Client: The target is a PEGA domain-containing protein from Sorangium cellulosum.

Target sequence: MAAAAAARGAEAVEAVEKKPQEAPKVSVVIASDPPDATVSWKGTTLGKTPLKTELPVGTQVVVVSRSGSFDETIMLTLTPDESVERSVKLRPTN

Starting antibody Fv: VH: DVQLQESGPGLVKPSQSLSLTCTVTGYSITNAVLLNWIRQFPGNKLEWMGYIDFNGDTSYNPSLKSRISITRDTSKNQFFLQLNSVTTEDTATYYCAIMHARLFYWGQGTLVTVSA VL: DIVLTQSPTIMSVSPGEKVTLTCSASSSVKKSDLYWYQQKPGSSPKVWIYSTSDLASGVPARFSGSGSGTSYSLTISSMEAEDAASYFCLQSTQNPRTFGGGTKLELK

The predicted pose of the binder on its target:
């Protein structure tokens, strides 16, 4: 994450046409029952539940997955003033 | 019951643009986390080209970054690939794919040949 | 970019033999982000194993996957004729997502 922010300044000499690429981040806690499920964001693993992480403000989607359960998709509406906690119950595939 | 189908010209001349459509049935692309394009070269090497996510944000393979554009039309349940300034090295089978945790749907692929 | 290396490019195996296919990464890949695909001629790739070790639906129990960090493998406990195919690893830990070069598994 930090490397992507650092690389932006040298090559994007105002050619990016004002894309707002630096949304503030807010704290998010994702938990699941059963615990120890994988949380992914944009297809990249963030960690395992219970997970404390930071995500950009705005509408975000995370996927919680665990072997033997259906995936659970969580839509988050994140605002700068408010940390968010979500817990999901995973549904067994059997 | 989920199907992805690639469509577009099978032959493109060098220096022109390659444009492909992925038509999705049996699944709403507004639910997809990532809508991907992947290509497979002669000799079977696979290259991830990029994706567009449910917010409309894109990520592209740096090898293609100034030439590639991925867009979508949620009302038609379609997403699109444009690759500019093609050369014969862009000859490949092009696949569209939905990849969402444990949901993996690929199209059958469409061969695009770049030749004068 | 994370480079995934699969060697050898072609492997010939007799029926009933144990098969181990390897995938080496140039930097660490999270186990949750490592996938294996099977591809037969004329068909698109099919996800075979996700999250290093979780078999996709319909994959025979003779298949297994393991690994961590930079070293991953797919094992077939006893080679069957239907297992002859090309196998590719894929990582999603880091964009660009990258595939290994593949190993073509042939029945001897």
């Amino acid at each position: 994450m930090a490397a992507a922010a650092a690389a932006r300044g040298a090559e994007a000499v105002e050619a990016v046409e004002k894309k707002p690429q630096e949304a503030p981040k807010v704290s998010v806690v994702i938990a699941s029952d059963p615990p120890d499920a994988t949380v992914s964001w944009k297809g990249t693993t963030l960690g395992k539940t219970p997970l404390k992480t930071e995500l950009p403000v705005g509408t975000q989607v995370v996927v919680v997955s665990r072997s033997g359960s259906f995936d659970e998709t969580i839509m988050l509406t994140l605002t700068p003033d408010e940390s968010v906690e979500r817990s999901v119950k995973l549904r067994p595939t059997n | 019951d989920v199907q992805l189908q690639e469509s577009g010209p099978g032959l493109v001349k060098p220096s022109q643009s390659l444009s492909l459509t992925c038509t999705v049935t049996g699944y709403s692309i507004t639910n997809a986390v990532l809508l991907n394009w992947i290509r497979q070269f002669p000799g079977n090497k696979l290259e991830w080209m990029g994706y567009i996510d449910f917010n409309g944000d894109t990520s592209y393979n740096p090898s293609l970054k100034s030439r590639i554009s991925i867009t979508r039309d949620t009302s038609k349940n379609q997403f699109f690939l444009q690759l500019n300034s093609v050369t014969t090295e862009d000859t490949a089978t092009y696949y569209c794919a939905i990849m969402h945790a444990r949901l993996f749907y690929w199209g059958q692929g469409t061969l695009v040949t770049v030749s004068a | 970019d994370i480079v995934l290396t699969q060697s050898p490019t072609i492997m010939s195996v007799s029926p009933g033999e144990k098969v181990t296919l390897t995938c080496s990464a140039s930097s660490s890949v999270k186990k949750s982000d490592l996938y294996w695909y099977q591809q037969k001629p004329g068909s698109s790739p099919k996800v075979w194993i996700y999250s290093t070790s979780d078999l996709a639906s319909g994959v025979p129990a003779r298949f297994s996957g393991s690994g961590s960090g930079t070293s991953y493998s797919l094992t077939i406990s006893s080679m069957e004729a239907e297992d002859a195919a090309s196998y590719f690893c894929l990582q999603s830990t880091q964009n660009p997502r990258t595939f290994g070069g593949g190993t073509k598994l042939e029945l001897k």

Consultant: Every structure here is predicted, and every outcome rests on a computed score for the interface rather than a measurement.

Client: Numbering each chain sequentially, the first mutant has A to V at heavy-chain position 101, where alanine rests against target V63. What happens?

Consultant: Predicted binding is greatly reduced, so the starting design remains the template. The mutant cannot be placed reliably, leaving the cause unclear.

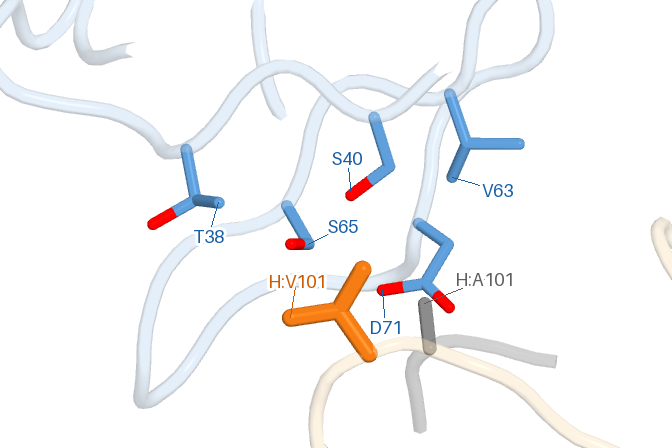
Heavy-chain A to V at position 101 is shown near target V63, S65 and D71, with the old side chain gray, the new orange and target residues blue. In every panel, a dashed line is a polar contact in that particular model; the discussion ignores those that don't recur across predictions.

Client: What about S to G at light-chain position 92? Serine hydrogen-bonds to the target G43 backbone, and its own backbone bonds to target T44.

Consultant: This mutant is inferior by the score and is dropped. No dependable pose emerges, but glycine has no hydroxyl, so it probably forfeits the G43 bond.

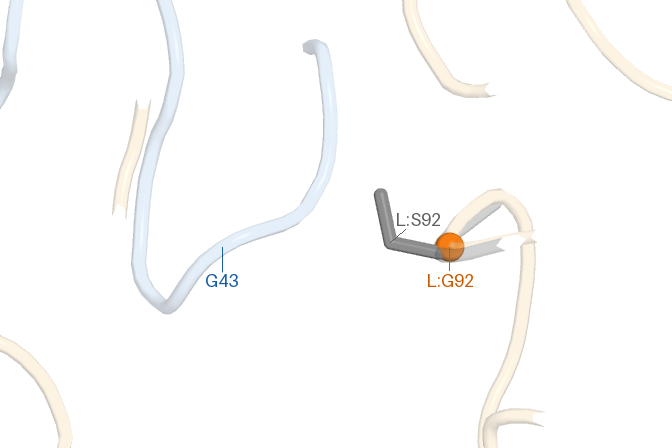
Light-chain S to G at position 92 appears beside target G43.

Client: Suppose we combine heavy-chain D to K at position 53 and R to M at position 102 with light-chain T to Y at position 93. Respectively, the old residues form a salt bridge with target K42, contact target R66 and D71, and graze target T44.

Consultant: The modelled interface deteriorates sharply, and the template stays. The pose is uncertain. Lysine facing target K42 could cause charge repulsion, although no substitution can be blamed individually.

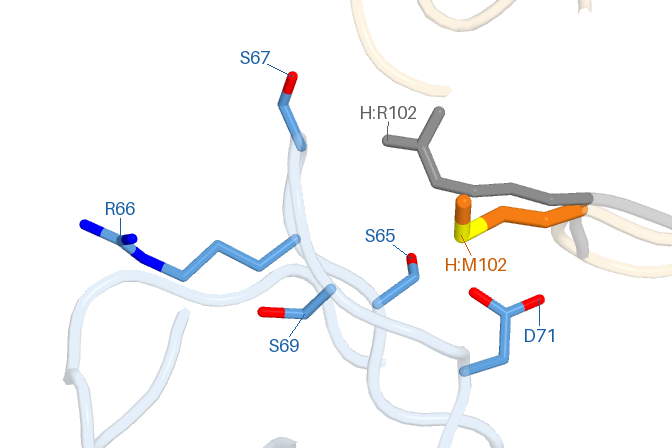
Heavy-chain R to M at position 102 is overlaid on the template's pose near target R66 and D71.

Client: And S to G at light-chain position 32, where serine lies against target T45?

Consultant: It is far superior by the score and becomes the template. Glycine only brushes T45, while light-chain D33 gains packing against target T44 and T45, and heavy-chain H100 against target V63. Removing the side chain may let the loop settle more closely.

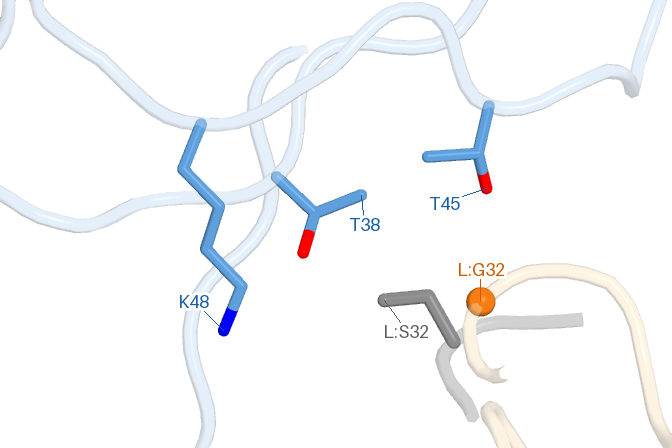
Light-chain S to G at position 32 is drawn with target T38, T45 and K48.

Client: Take heavy-chain A to E at position 32, with light-chain S to R at position 92 and R to Q at position 97. The alanine touches target V61, the serine bonds to target G43 and T44, and the arginine bonds to the target K42 backbone.

Consultant: Predicted binding is much reduced, so none is kept. There is no trustworthy pose. A charge beside hydrophobic V61 or lost hydrogen bonds might contribute, but the effects cannot be separated.

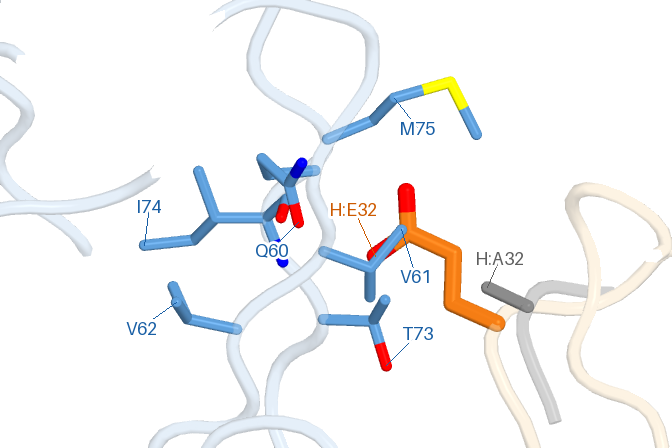
Heavy-chain A to E at position 32 is overlaid on the template's pose near target V61 and T73.

Client: How does A to V at heavy-chain position 101 fare on this template? Alanine still contacts target V63.

Consultant: The modelled interface deteriorates, and alanine stays. Valine only skims target S40 and S65, and heavy-chain R102 loses its backbone bond to target D71. In this setting, the branched side chain may displace the loop.

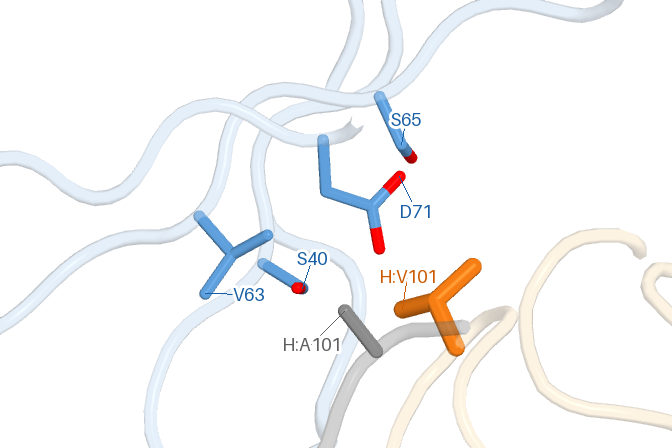
Heavy-chain A to V at position 101 appears among target S40, V63, S65 and D71.

Client: Consider heavy-chain G to E at position 56, H to Q at position 100 and F to H at position 104. Only H100 has a steady contact, with target V63.

Consultant: Predicted binding is improved, and all three enter the template. Q100 keeps the V63 contact, while E56 and H104 make no lasting contact. Heavy-chain D57 gains a salt bridge to target K42, as heavy-chain R102 loses one to target D71. The benefit may be indirect and belongs to the set.

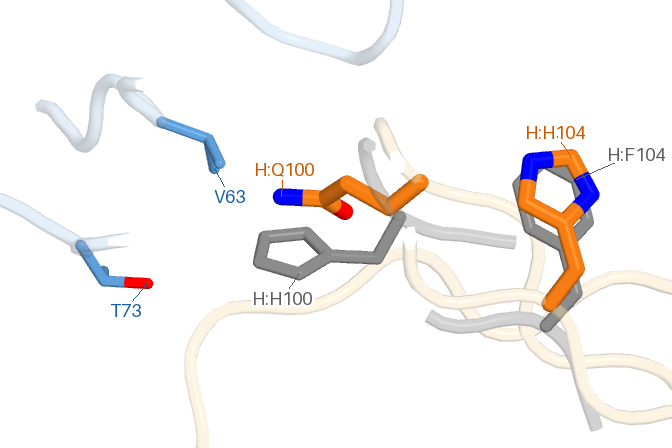
Heavy-chain H to Q at position 100 and F to H at position 104 are shown with target V63 and T73.

Client: What of R to L at heavy-chain position 102? Arginine lies against target S65 and D71, with a backbone bond to D71.

Consultant: That is far inferior by the score and is set aside. Leucine preserves those contacts and some form elsewhere, but heavy-chain Q100 and A101 both lose target V63. Arginine may suit this polar patch and help position the loop.

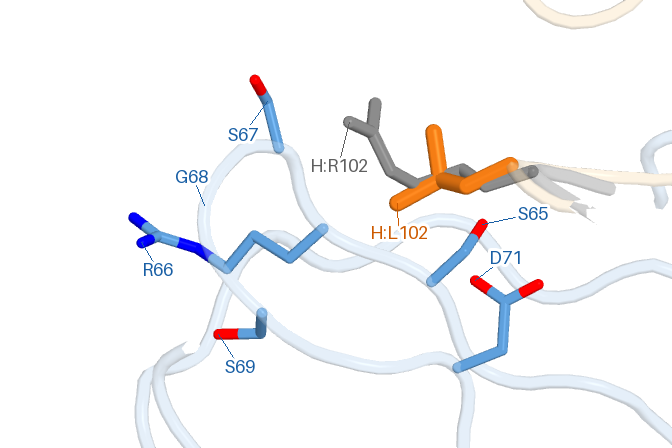
Heavy-chain R to L at position 102 is drawn near target S65, S67 and D71.

Client: And D to Y at light-chain position 54, where aspartate scarcely reaches target S67?

Consultant: The modelled interface deteriorates greatly, so aspartate remains. Tyrine actually makes fuller contact with S67, so the contacts do not explain the result.

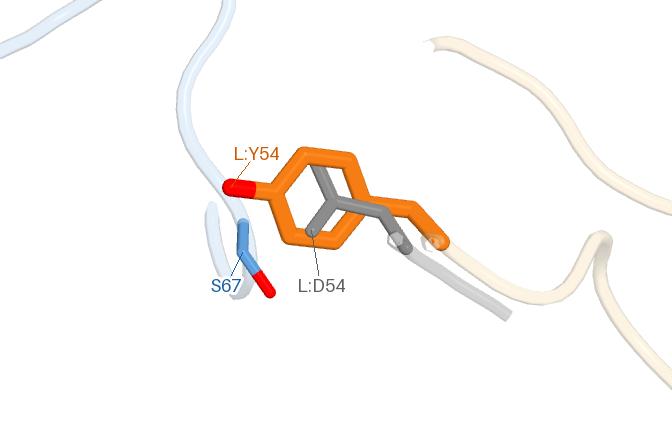
Light-chain D to Y at position 54 appears beside target S67.

Client: What does T to S at light-chain position 93 do? Threonine grazes target T44.

Consultant: Predicted binding is essentially unchanged, and the template keeps threonine. Serine touches T44 just as lightly, suggesting that the methyl group adds little.

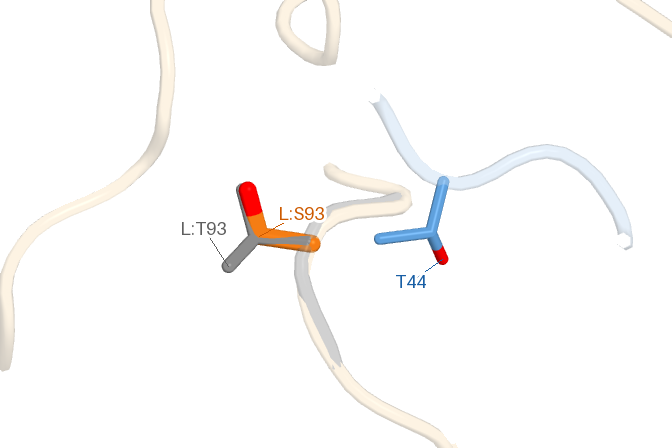
Light-chain T to S at position 93 is shown with target T44.

Client: How about L to S at heavy-chain position 34, where leucine leans on target K42?

Consultant: By the score it is far inferior, so leucine stays. Serine has no stable target contact and is probably too short and polar to support the lysine's hydrocarbon stem.

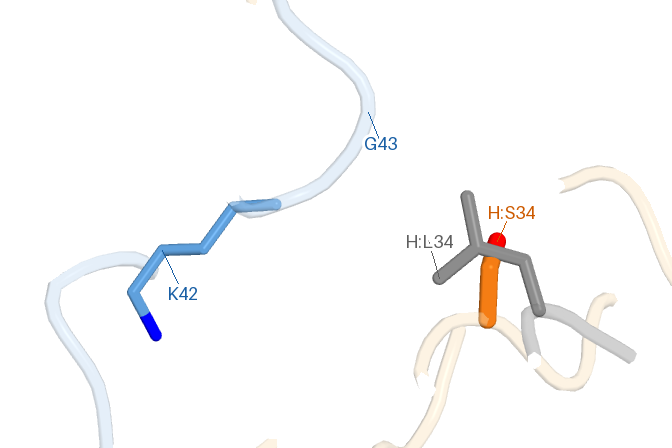
Heavy-chain L to S at position 34 is drawn beside target K42 and G43.

Client: And T to I at light-chain position 93, given threonine's faint contact with target T44?

Consultant: Predicted binding is reduced, and the template holds. Isoleucine still brushes T44, but packing is lost between heavy-chain Q100 and target V63, and between light-chain K30 and target T45. Since serine is tolerated, a small polar residue seems preferable.

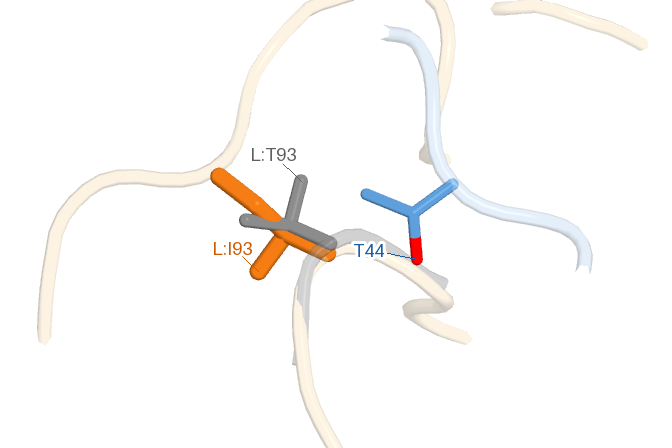
Light-chain T to I at position 93 appears next to target T44.

Client: What follows from S to L at light-chain position 92, whose serine bonds to target G43 and T44?

Consultant: The modelled interface deteriorates, so serine is retained. Leucine keeps the backbone bond to T44 but loses the G43 bond, and the salt bridge from heavy-chain D57 to target K42 also disappears. As with glycine, the missing hydroxyl is a likely cause.

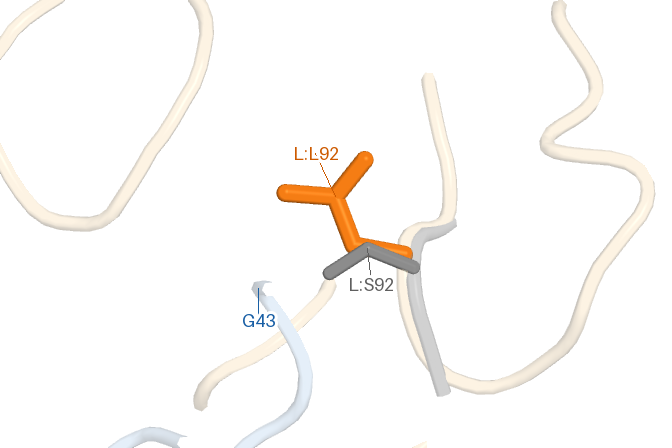
Light-chain S to L at position 92 is shown near target G43.

Client: Suppose we revert G to S at light-chain position 32, where glycine just reaches target T45.

Consultant: The reversion is inferior by the score, and glycine stays. Serine touches and hydrogen-bonds to T45, but light-chain D33 loses its packing there. The added bond apparently does not repay its neighbour's poorer fit.

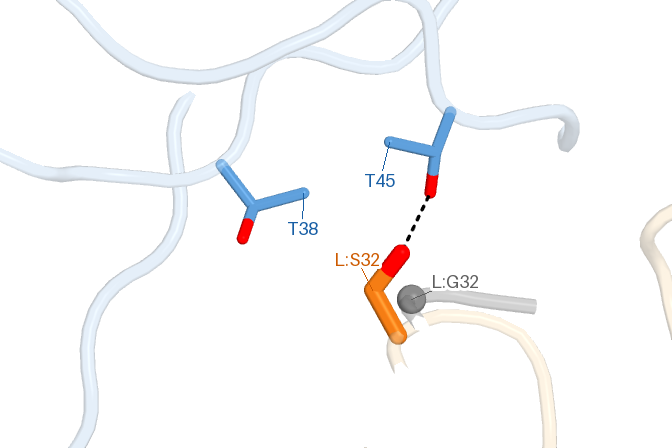
Light-chain G to S at position 32 is drawn with target T38 and T45.

Client: What does A to V at heavy-chain position 101 do on the current template, with alanine against target V63?

Consultant: Here predicted binding is improved, and this mutant becomes the template. Valine meets target S65, the backbones of heavy-chain V101 and L103 bond to target D71, and light-chain D54 bonds to target S67. Heavy-chain Q100 and R102 give up some packing. Only the substitutions at heavy-chain positions 56, 100 and 104 distinguish this from the previous valine mutant, so as a set they probably let the loop accommodate it.

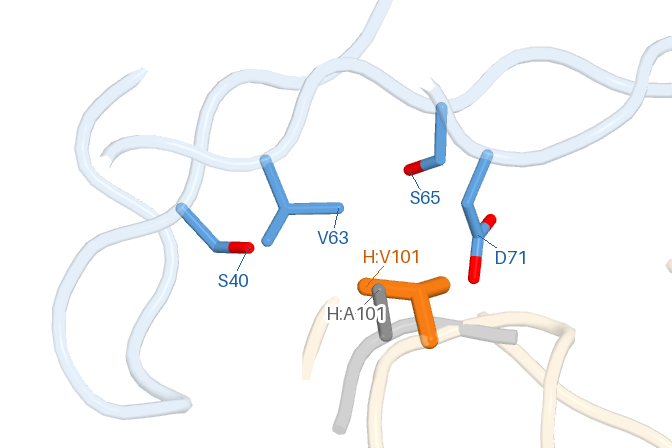
Heavy-chain A to V at position 101 is shown among target V63, S65 and D71.

Client: And G to L at light-chain position 32, where glycine skims target T45?

Consultant: Predicted binding is sharply reduced, so glycine is kept. Leucine presses against target T45 and K48, but light-chain K30 loses its packing with T45 and light-chain D54 loses target S67. Like serine, it seems to disturb other contacts.

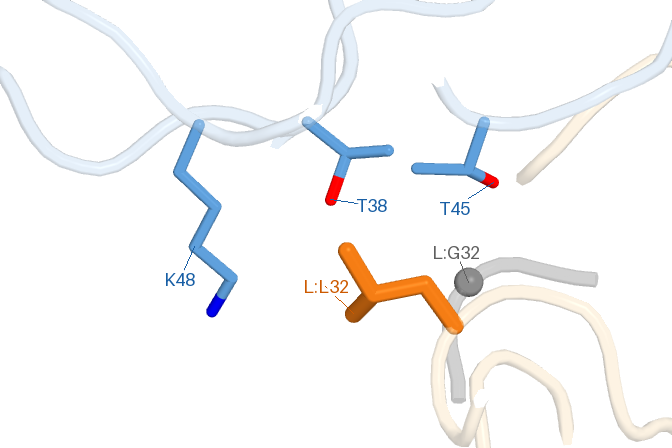
Light-chain G to L at position 32 appears near target T45 and K48.

Client: Which design is best overall?

Consultant: The current template, which is far superior to the start by the score and has a confidently modelled interface. It carries light-chain S to G at position 32, plus heavy-chain G to E at position 56, H to Q at position 100, A to V at position 101 and F to H at position 104.

Final design: VH: DVQLQESGPGLVKPSQSLSLTCTVTGYSITNAVLLNWIRQFPGNKLEWMGYIDFNEDTSYNPSLKSRISITRDTSKNQFFLQLNSVTTEDTATYYCAIMQVRLHYWGQGTLVTVSA VL: DIVLTQSPTIMSVSPGEKVTLTCSASSSVKKGDLYWYQQKPGSSPKVWIYSTSDLASGVPARFSGSGSGTSYSLTISSMEAEDAASYFCLQSTQNPRTFGGGTKLELK

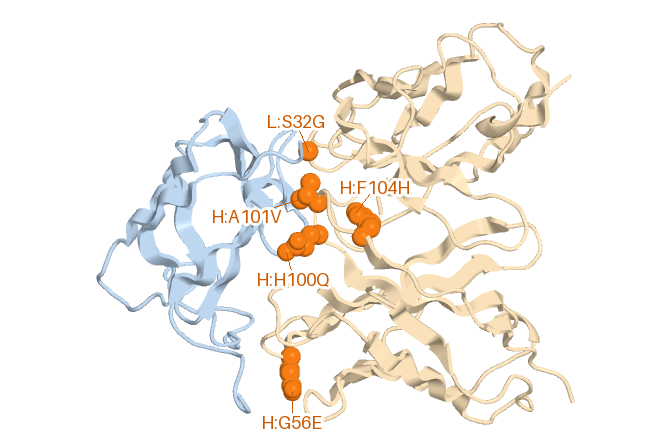
The final complex shows the target in pale blue, the binder in pale orange and the substituted side chains as orange spheres.

Client: What does this target want from a binder?

Consultant: The predictions favor surrounding target K42 with acidic heavy-chain D53 and D57 and hydrophobic L34. Small heavy-chain A32 and aromatic F54 cover target V61, while heavy-chain N55 bonds to the target T59 backbone. Of these, only L34 is tested alone.

Heavy-chain positions 101 to 103 hold target D71 through backbone bonds. Arginine is favored over leucine at 102, and valine at 101 only alongside the other heavy-chain substitutions.

Along target G43 to T45, the predictions favor a hydroxyl at light-chain position 92, a small polar residue at 93, and glycine at 32, with light-chain K30 and D33 supplying hydrogen bonds. They argue against bulk at light-chain positions 32, 54, 92 and 93, even where a larger side chain adds contact of its own.